Biochemist: The target is the class F sortase of Cutibacterium acnes: MPRSDDRVWVSVPAVGIDAPVTGTLHRSRGMWWPPSKSLGVSATGARLEATTGTTMLAGHVWEGTTAGVLYKLHDAQPGMAIGVTASHGTVSRFVVTDVRQVPSDRLPSWVWGAVSGPRCLVIVTCAGQPTDGAGPRHWSHNLIVTARQMH

The starting nanobody, numbered sequentially along its chain, is: QVQLVESGGGLAKPGGSLRLSCVATGTSSRIIYGGWYRQAPGKDRELVAEIFRDGLTNYADSVKGRFTISRDDAKNAVYLQMSDLKSEDTAVYYCNILLLPRRDRVPAAADYWGQGTRVTVSS

Here is the predicted structure of the unmutated complex.
């Protein structure tokens, strides 16, 4: 049975992630920003429903003092399953191929996706150390999880 | 130089058992995903079973309760234990393997496919 809402859901069962996709990323104050309590899709790559290319997704690690939807993404490892459940219930199966951290101002160009090529996902959240001593949290790094679709 | 060595197929009677093996050789990289697919004459290839690094498994509905996928990390191998075989299980079975990437670059790793192992179930 499909979920009762019409949103696409992304799960990483081994680490307990199960989050809906509710919009696109937007740029604010020099940063790309995902929606609250959910994942956002970058408009720079393949759409979530595409059959080729790479889709970039992002979500919060923290929202204020509350864990974000990608709080546990740091536990992901190559070989773990990622499921993308479409609104009509079809599940696309992906396997994690890479997990890395990069400085937050130096995201590699491939993170932003592609409209052609093998079907992949890139999932991004904040990582590393807070860079603000007293203010709102900024992190020194991004955690990047890459996955490819299985047949 | 990566080679997949498939074995364990052949002829079986209904109700019988076979164990398919797929071993990755010629590499120091470990298997991080393994799957078995099959293609019967006149049909499209279908997923039979798959196993992820954390032990999560998925099975086609037609084989649930009869087939078990497993892995042996020390031998760099994936297995499909096939029990209670039926004539509908007759097909060529293909191992599909993803290896842990060794490079610190774009992580779109290619998968590897076995040559295919014939399984025939007939009375």
């Amino acid at each position: 049975m499909p979920r009762s809402d019409d949103r696409v859901w992304v799960s990483v069962p081994a680490v307990g992630i199960d989050a809906p996709v509710t919009g696109t990323l937007h740029r604010s104050r020099g940063m790309w920003w995902p929606p609250s309590k959910s994942l956002g899709v970058s408009a720079t790559g393949a759409r979530l429903e595409a059959t080729t290319g790479t889709t970039m997704l992002a979500g919060h690690v923290w929202e204020g003092t509350t864990a974000g939807v990608l709080y546990k993404l740091h536990d992901a490892q190559p070989g773990m399953a990622i499921g993308v459940t479409a609104s009509h219930g079809t599940v696309s199966r992906f396997v994690v191929t890479d997990v890395r951290q990069v400085p937050s101002d130096r995201l590699p160009s491939w993170v932003w996706g592609a409209v052609s090529g093998p079907r992949c996902l890139v999932i991004v959240t904040c990582a590393g150390q807070p860079t603000d001593g007293a203010g709102p949290r900024h992190w020194s790094h991004n955690l990047i999880v890459t996955a490819r679709q299985m047949h | 130089q990566v080679q997949l060595v498939e074995s364990g197929g052949g002829l079986a009677k209904p109700g019988g058992s076979l164990r398919l093996s797929c071993v990755a050789t010629g590499t120091s990289s470990r298997i991080i995903y393994g799957g078995w697919y099959r293609q019967a004459p006149g049909k499209d290839r279908e997923l039979v079973a798959e196993i992820f690094r954390d032990g999560l498994t998925n099975y086609a509905d037609s084989v649930k309760g009869r087939f078990t996928i497993s892995r042996d990390d020390a031998k760099n191998a994936v297995y499909l234990q096939m029990s209670d075989l039926k004539s509908e299980d007759t097909a060529v079975y293909y191992c599909n393997i993803l290896l842990l990437p060794r490079r610190d670059r774009v992580p779109a790793a290619a998968d590897y496919w076995g040559q295919g192992t014939r399984v025939t179930v007939s009375s």

Structural biologist: All structures and binding outcomes here are predictions, so experiments might show something different.

Biochemist: What affinity change is expected from swapping binder Leu56 to Met and Arg103 to Asp?

Structural biologist: A predicted decrease, so the starting design remains the current lead. Leu56 in CDR2 only grazes target Ala81, and Arg103 in CDR3 grazes target Arg100. The candidate has no reliable pose, so its contacts can't tell us which swap hurts.

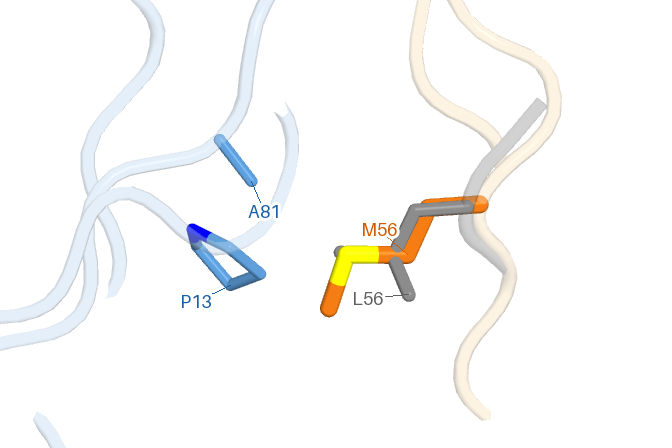
Leu56 to Met near target Pro13 and Ala81, with the old side chain gray, the new one orange and target residues blue. Dashes in these pictures mark polar contacts in a single prediction; some don't hold up in repeat predictions, and the text doesn't count them.

Biochemist: True or false: swapping Ile32 to His, Leu56 to Gly and Ala109 to Gln strengthens binding.

Structural biologist: False; predicted binding gets much weaker. In the current lead, Ile32 in CDR1 rests against target Pro78 and Gly79, and the backbone of binder Ala109 hydrogen-bonds to target Arg148. Polar histidine may suit that first patch poorly, but the swaps come together and no dependable pose emerges.

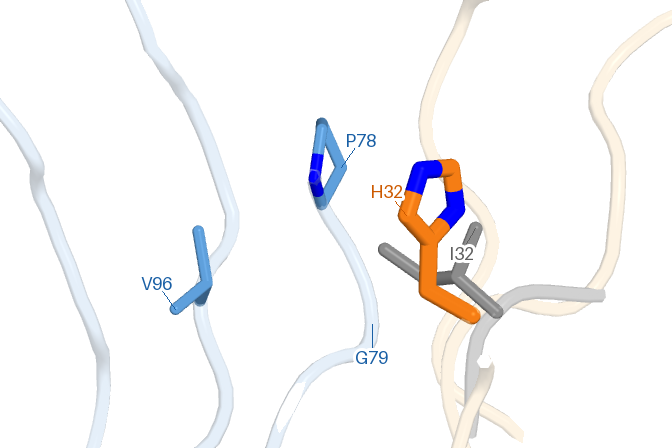
Ile32 to His, overlaid on the earlier pose, near target Pro78, Gly79 and Val96.

Biochemist: How would you describe the impact of Arg53 to Leu?

Structural biologist: Strongly positive, by prediction, and this becomes the current lead. The CDR2 arginine lies against target Gln77 and Gly79 and hydrogen-bonds to the Pro78 backbone. Leucine keeps only the Gly79 packing and the backbone-to-backbone bond there. Binder Ile32 gains target Thr97 and binder Asp54 gains target Met80, while binder Leu98 leaves target Val95. A shorter, uncharged side chain may let the surrounding loops settle better.

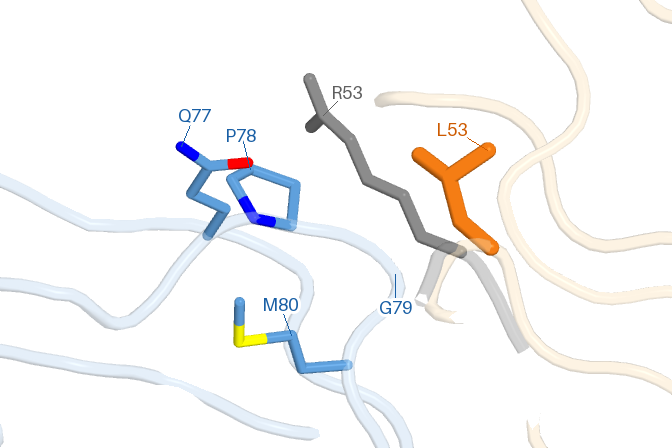
Arg53 to Leu beside target Gln77, Pro78, Gly79 and Met80.

Biochemist: What is the expected outcome of Leu56 to Thr with Val106 to Pro, relative to the current lead?

Structural biologist: Likely much improved, and both swaps carry forward. Thr56 settles onto target Ala81, which leucine only brushed, and binder Asp54 gains a backbone bond to target Gly79. In CDR3, Pro106 touches target Trp110 less than valine did, and binder Pro107 loses its backbone bond to target Thr97. Threonine may fit better, or proline may stiffen the loop, but neither is tested alone.

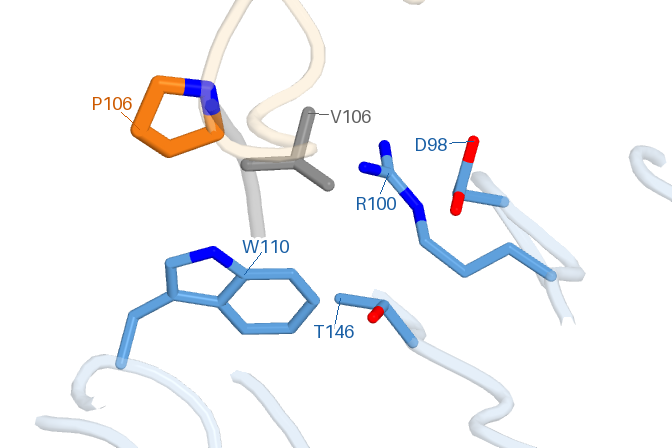
Val106 to Pro near target Asp98, Arg100, Trp110 and Thr146.

Biochemist: What is the expected affinity change for Ile32 to Val?

Structural biologist: A large predicted decrease. Ile32 sits against target Gly79 and Thr97, and with valine the binder can't be placed confidently. Valine keeps the branching but is a carbon shorter, which suggests that isoleucine's reach matters.

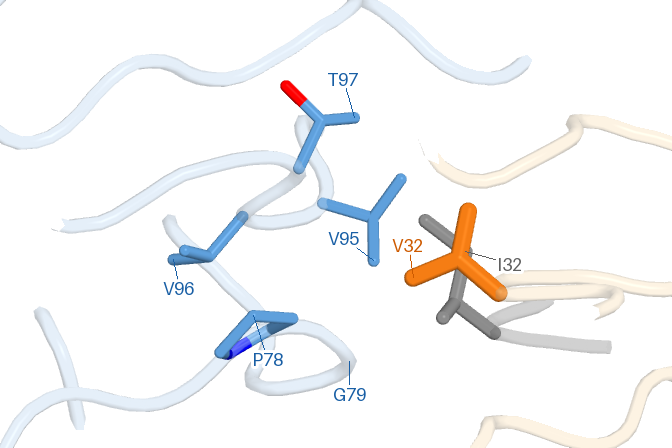
Ile32 to Val near target Gly79, Val95 and Thr97.

Biochemist: True or false: Ile32 to Leu strengthens binding.

Structural biologist: False; modelled binding is far weaker. Leucine keeps target Thr97 but meets Pro78 and Val95 instead of Gly79. Elsewhere, binder Tyr33, Tyr37 and Glu50 lose their packing against target Val95, His151 and Arg93, respectively. Since the volume is the same, I infer that moving the branch point disturbs how the whole binder sits.

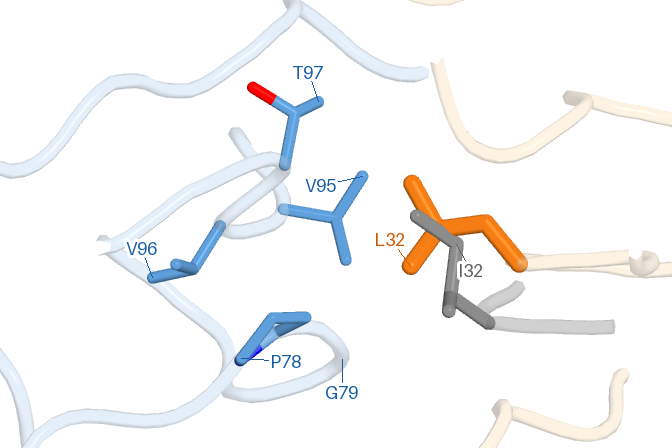
Ile32 to Leu near target Pro78, Gly79, Val95 and Thr97.

Biochemist: What impact do Phe52 to Trp, Asn96 to Ser and Leu98 to Phe have together?

Structural biologist: Very negative, the predictions say. Phe52 in CDR2 covers target Ala81 and Val95. In CDR3, Leu98 leans on target Arg148 and Met150, and Asn96 skims target His151. The larger rings might crowd these surfaces, though without a trustworthy pose I can't assign blame.

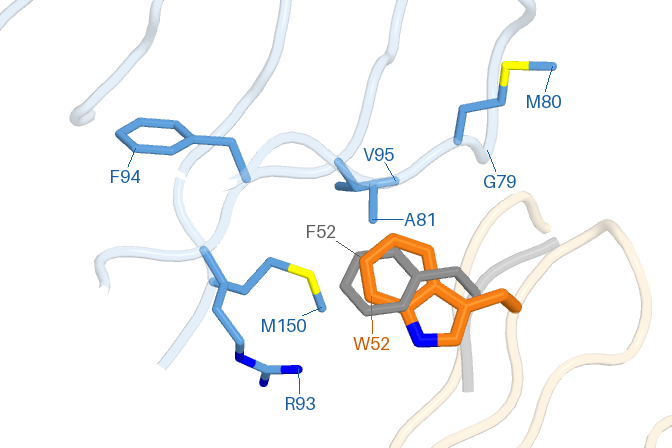
Phe52 to Trp near target Ala81, Arg93 and Val95.

Biochemist: How is Phe52 to Tyr alone expected to compare with the current lead?

Structural biologist: Likely comparable, so it isn't adopted. Tyrosine covers target Ala81 and Val95 just as phenylalanine does, suggesting room for the hydroxyl but little benefit. Binder Pro107 and Asp111 lose packing against target Thr146 and Arg148, respectively, at no evident cost.

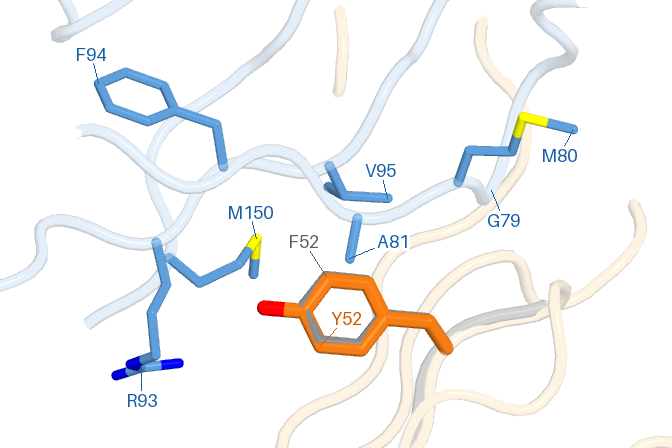
Phe52 to Tyr near target Ala81, Arg93 and Val95.

Biochemist: What affinity change should we expect from Tyr33 to Gln with Pro107 to Tyr?

Structural biologist: A steep computed decrease. In CDR1, Gln33 keeps target Met150 but loses Val95. In CDR3, Tyr107 keeps target Trp110 but loses Asp98 and Thr146. Binder Glu50 and Phe52 also lose packing against target Arg93 and Ala81. Either removing the ring at 33 or adding bulk at 107 could shift the interface.

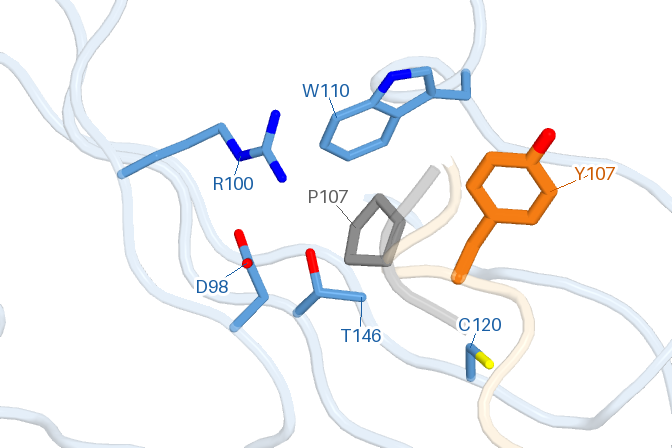
Pro107 to Tyr near target Asp98, Trp110 and Thr146.

Biochemist: True or false: Thr56 to Arg strengthens binding.

Structural biologist: False; predicted binding falls sharply. Threonine fits against target Ala81, whereas the arginine candidate finds no convincing pose. A long, positively charged side chain is probably hard to accommodate at this small nonpolar contact.

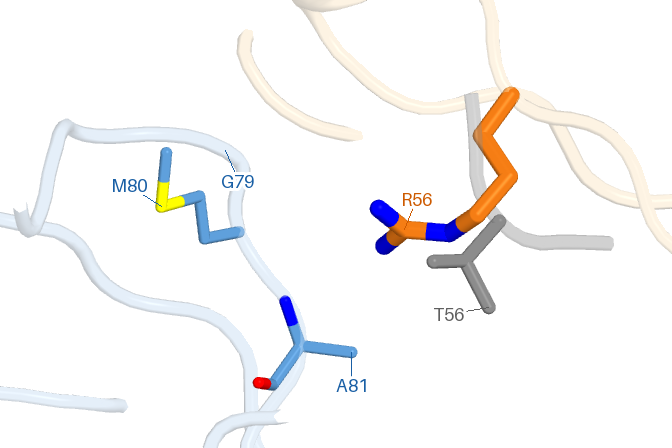
Thr56 to Arg near target Gly79, Met80 and Ala81.

Biochemist: How would you describe the impact of Asp54 to Met with Pro107 to Asn?

Structural biologist: Strongly negative, most likely. Asp54 in CDR2 hydrogen-bonds to the target backbone at Gly79 and Ala81 and nestles against Met80, while methionine merely brushes that stretch. Binder Asn107 trades target Asp98, Trp110 and Thr146 for Cys120. The lost hydrogen bonds are a plausible cause, but both sites change at once.

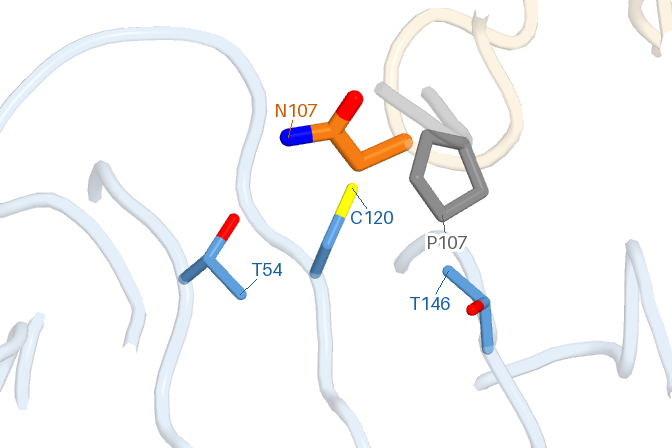
Pro107 to Asn near target Thr54, Cys120 and Thr146, with the old binder overlaid on the new pose.

Biochemist: What is the expected outcome of Pro101 to His against the current lead?

Structural biologist: Likely comparable, and proline stays. Pro101 in CDR3 touches target Thr97, while histidine makes no lasting contact. Binder Arg103 loses its bond to the target Val99 backbone, but binder Pro107 picks up target Thr54 and Cys120. The Pro101 contact may be dispensable, or the gains may offset the losses.

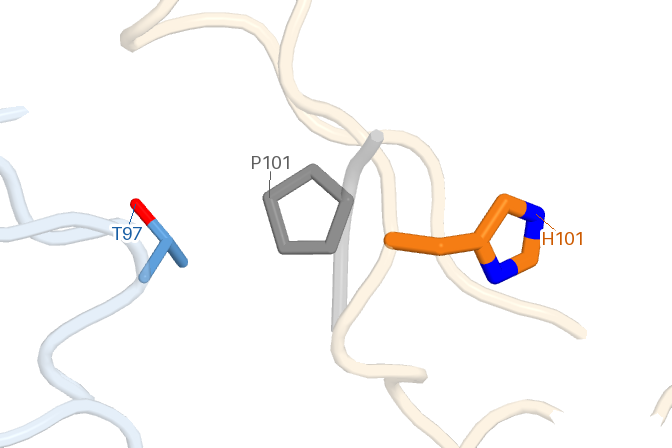
Pro101 to His beside target Thr97.

Biochemist: What affinity change is expected for Arg30 to Thr, Phe52 to Tyr and Ala110 to Pro?

Structural biologist: A predicted increase, and this candidate becomes the current lead. The contacts don't really explain it. Before and after, binder position 30 has no stable partner, 52 covers target Ala81 and Val95, and 110 grazes target Arg148. Binder Ile32 adds target Val95, and binder Pro107 exchanges target Asp98 for Cys120. Tyr52 alone was neutral, so the other swaps or the combination may help, perhaps through loop shape.

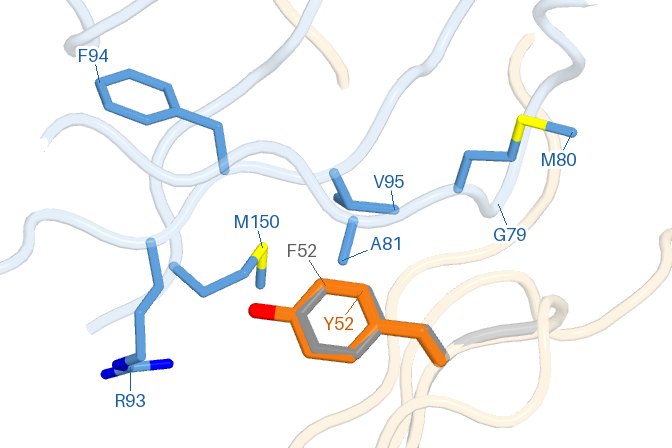
Phe52 to Tyr near target Ala81, Arg93, Val95 and Met150.

Biochemist: True or false: Leu98 to Arg strengthens binding.

Structural biologist: False; computed binding is much weaker. Leu98 makes a hydrophobic contact with target Met150, and arginine leaves the pose uncertain. It would probably put a positive charge in a partly buried spot near target Arg148.

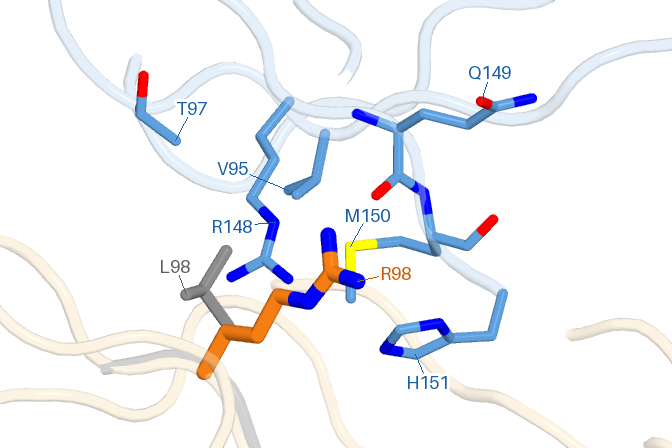
Leu98 to Arg, overlaid on the earlier pose, near target Val95, Arg148 and Met150.

Biochemist: What is the impact of Tyr33 to Ser, Arg103 to Asn and Ala108 to Gly?

Structural biologist: Very negative in the predictions, with no reliable pose. In the current lead, Tyr33 covers target Val95 and Met150, and Ala108 meets target Pro118. Binder Arg103 forms a salt bridge with target Asp98 and hydrogen bonds with target Val99 and Arg100, despite the latter's like charge. Each swap shrinks a contacting side chain, so any could contribute.

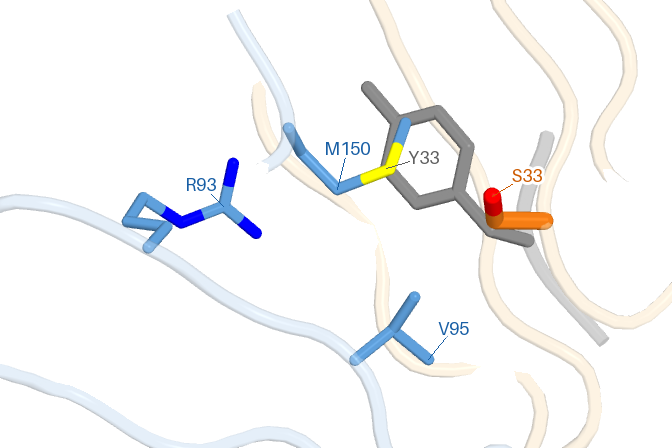
Tyr33 to Ser near target Arg93, Val95 and Met150.

Biochemist: How should Pro107 to Thr fare relative to the current lead?

Structural biologist: Likely about the same, so proline is retained. It sits against target Trp110, Cys120 and Thr146, which threonine only skims. Neighboring binder Pro106 gains a backbone bond to target Thr97 and contact with Asp98, which may compensate.

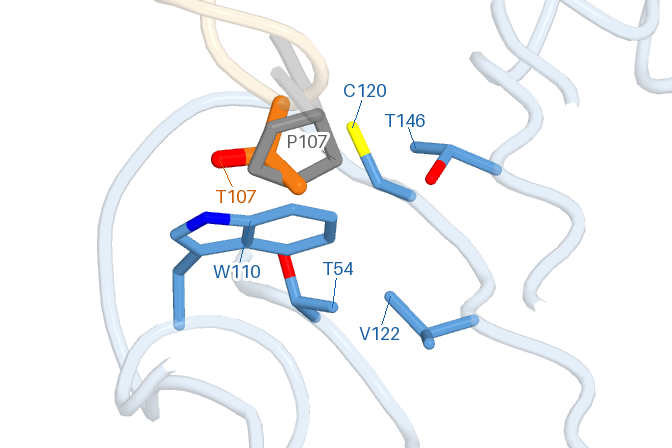
Pro107 to Thr near target Trp110, Cys120 and Thr146.

Biochemist: What is the expected affinity change for Glu50 to Asp with Asp54 to Gly?

Structural biologist: A large predicted decrease. In CDR2, the shorter Asp50 keeps the salt bridge to target Arg93 but no longer lies against it. Binder Gly54 loses the hydrogen bonds to target Gly79 and Ala81 and the packing against Ala14 and Met80. Binder Tyr52 gains a hydrogen bond to target Arg93, apparently too little to make up for these losses. I can't separate the swaps' effects.

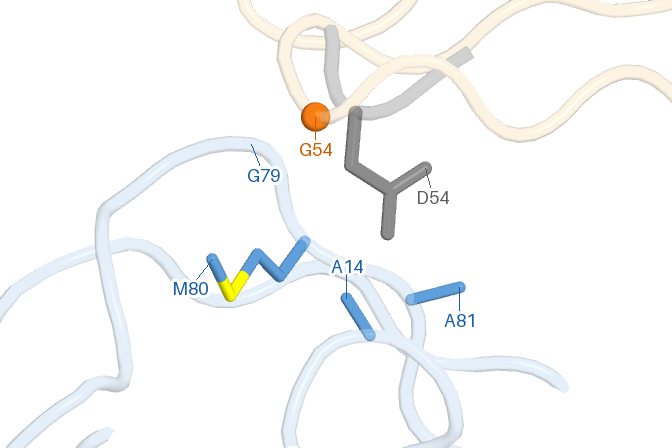
Asp54 to Gly near target Ala14, Gly79, Met80 and Ala81.

Biochemist: True or false: Tyr33 to Phe strengthens binding.

Structural biologist: False; predicted binding gets weaker. Both rings cover target Val95 and Met150, so the contacts don't explain the drop. The hydroxyl seems to matter, though it has no clear target partner.

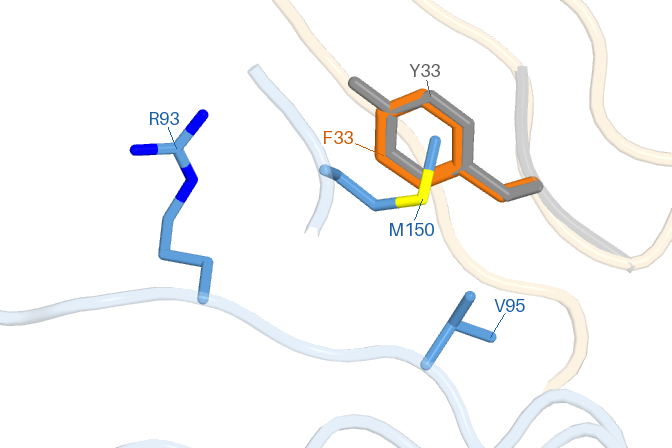
Tyr33 to Phe near target Arg93, Val95 and Met150.

Biochemist: Which design comes out best overall?

Structural biologist: The one carrying Arg30 to Thr, Phe52 to Tyr, Arg53 to Leu, Leu56 to Thr, Val106 to Pro and Ala110 to Pro. Its interface is confidently modelled, and it is predicted to bind far better than the start. Its sequence is: QVQLVESGGGLAKPGGSLRLSCVATGTSSTIIYGGWYRQAPGKDRELVAEIYLDGTTNYADSVKGRFTISRDDAKNAVYLQMSDLKSEDTAVYYCNILLLPRRDRPPAAPDYWGQGTRVTVSS

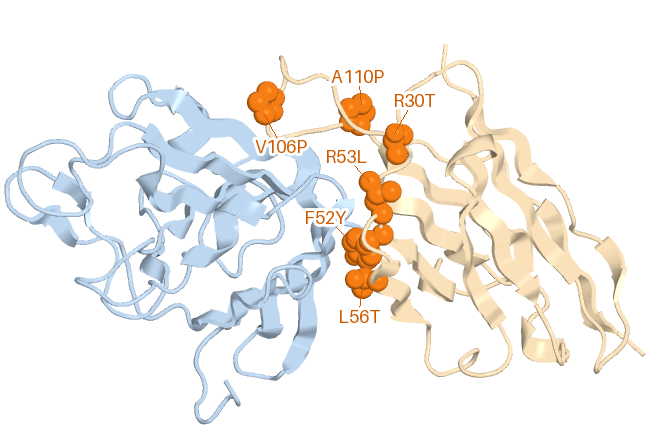
The whole final complex, with the target pale blue, the binder pale orange and side chains that differ from the start as orange spheres.

Biochemist: So what does this target want from a binder?

Structural biologist: The predictions favor closely fitted nonpolar side chains over target Gly79, Ala81, Val95, Thr97 and Met150. On the binder, that means isoleucine at 32, tyrosine at 33, phenylalanine or tyrosine at 52, and leucine at 98. Along target Gly79 to Ala81, they favor binder Leu53 over arginine, with Asp54 hydrogen-bonding to the target backbone and a compact Thr56.

Around that core, binder Glu50, Arg103 and Asp111 pair with target Arg93, Asp98 and Arg148, although no single swap tests these pairs or Asp54. The binder's CDR3 prolines at 106 and 107 meet target Trp110, and framework Tyr37 and Trp113 meet target His151. There is some latitude for histidine at binder position 101 or threonine at 107.

The predictions argue against reshaping Ile32, removing the Tyr33 hydroxyl, or putting arginine at 56 or 98, and every candidate that replaces Asp54 fares badly. At binder positions 32 and 33, even conservative swaps cost predicted affinity.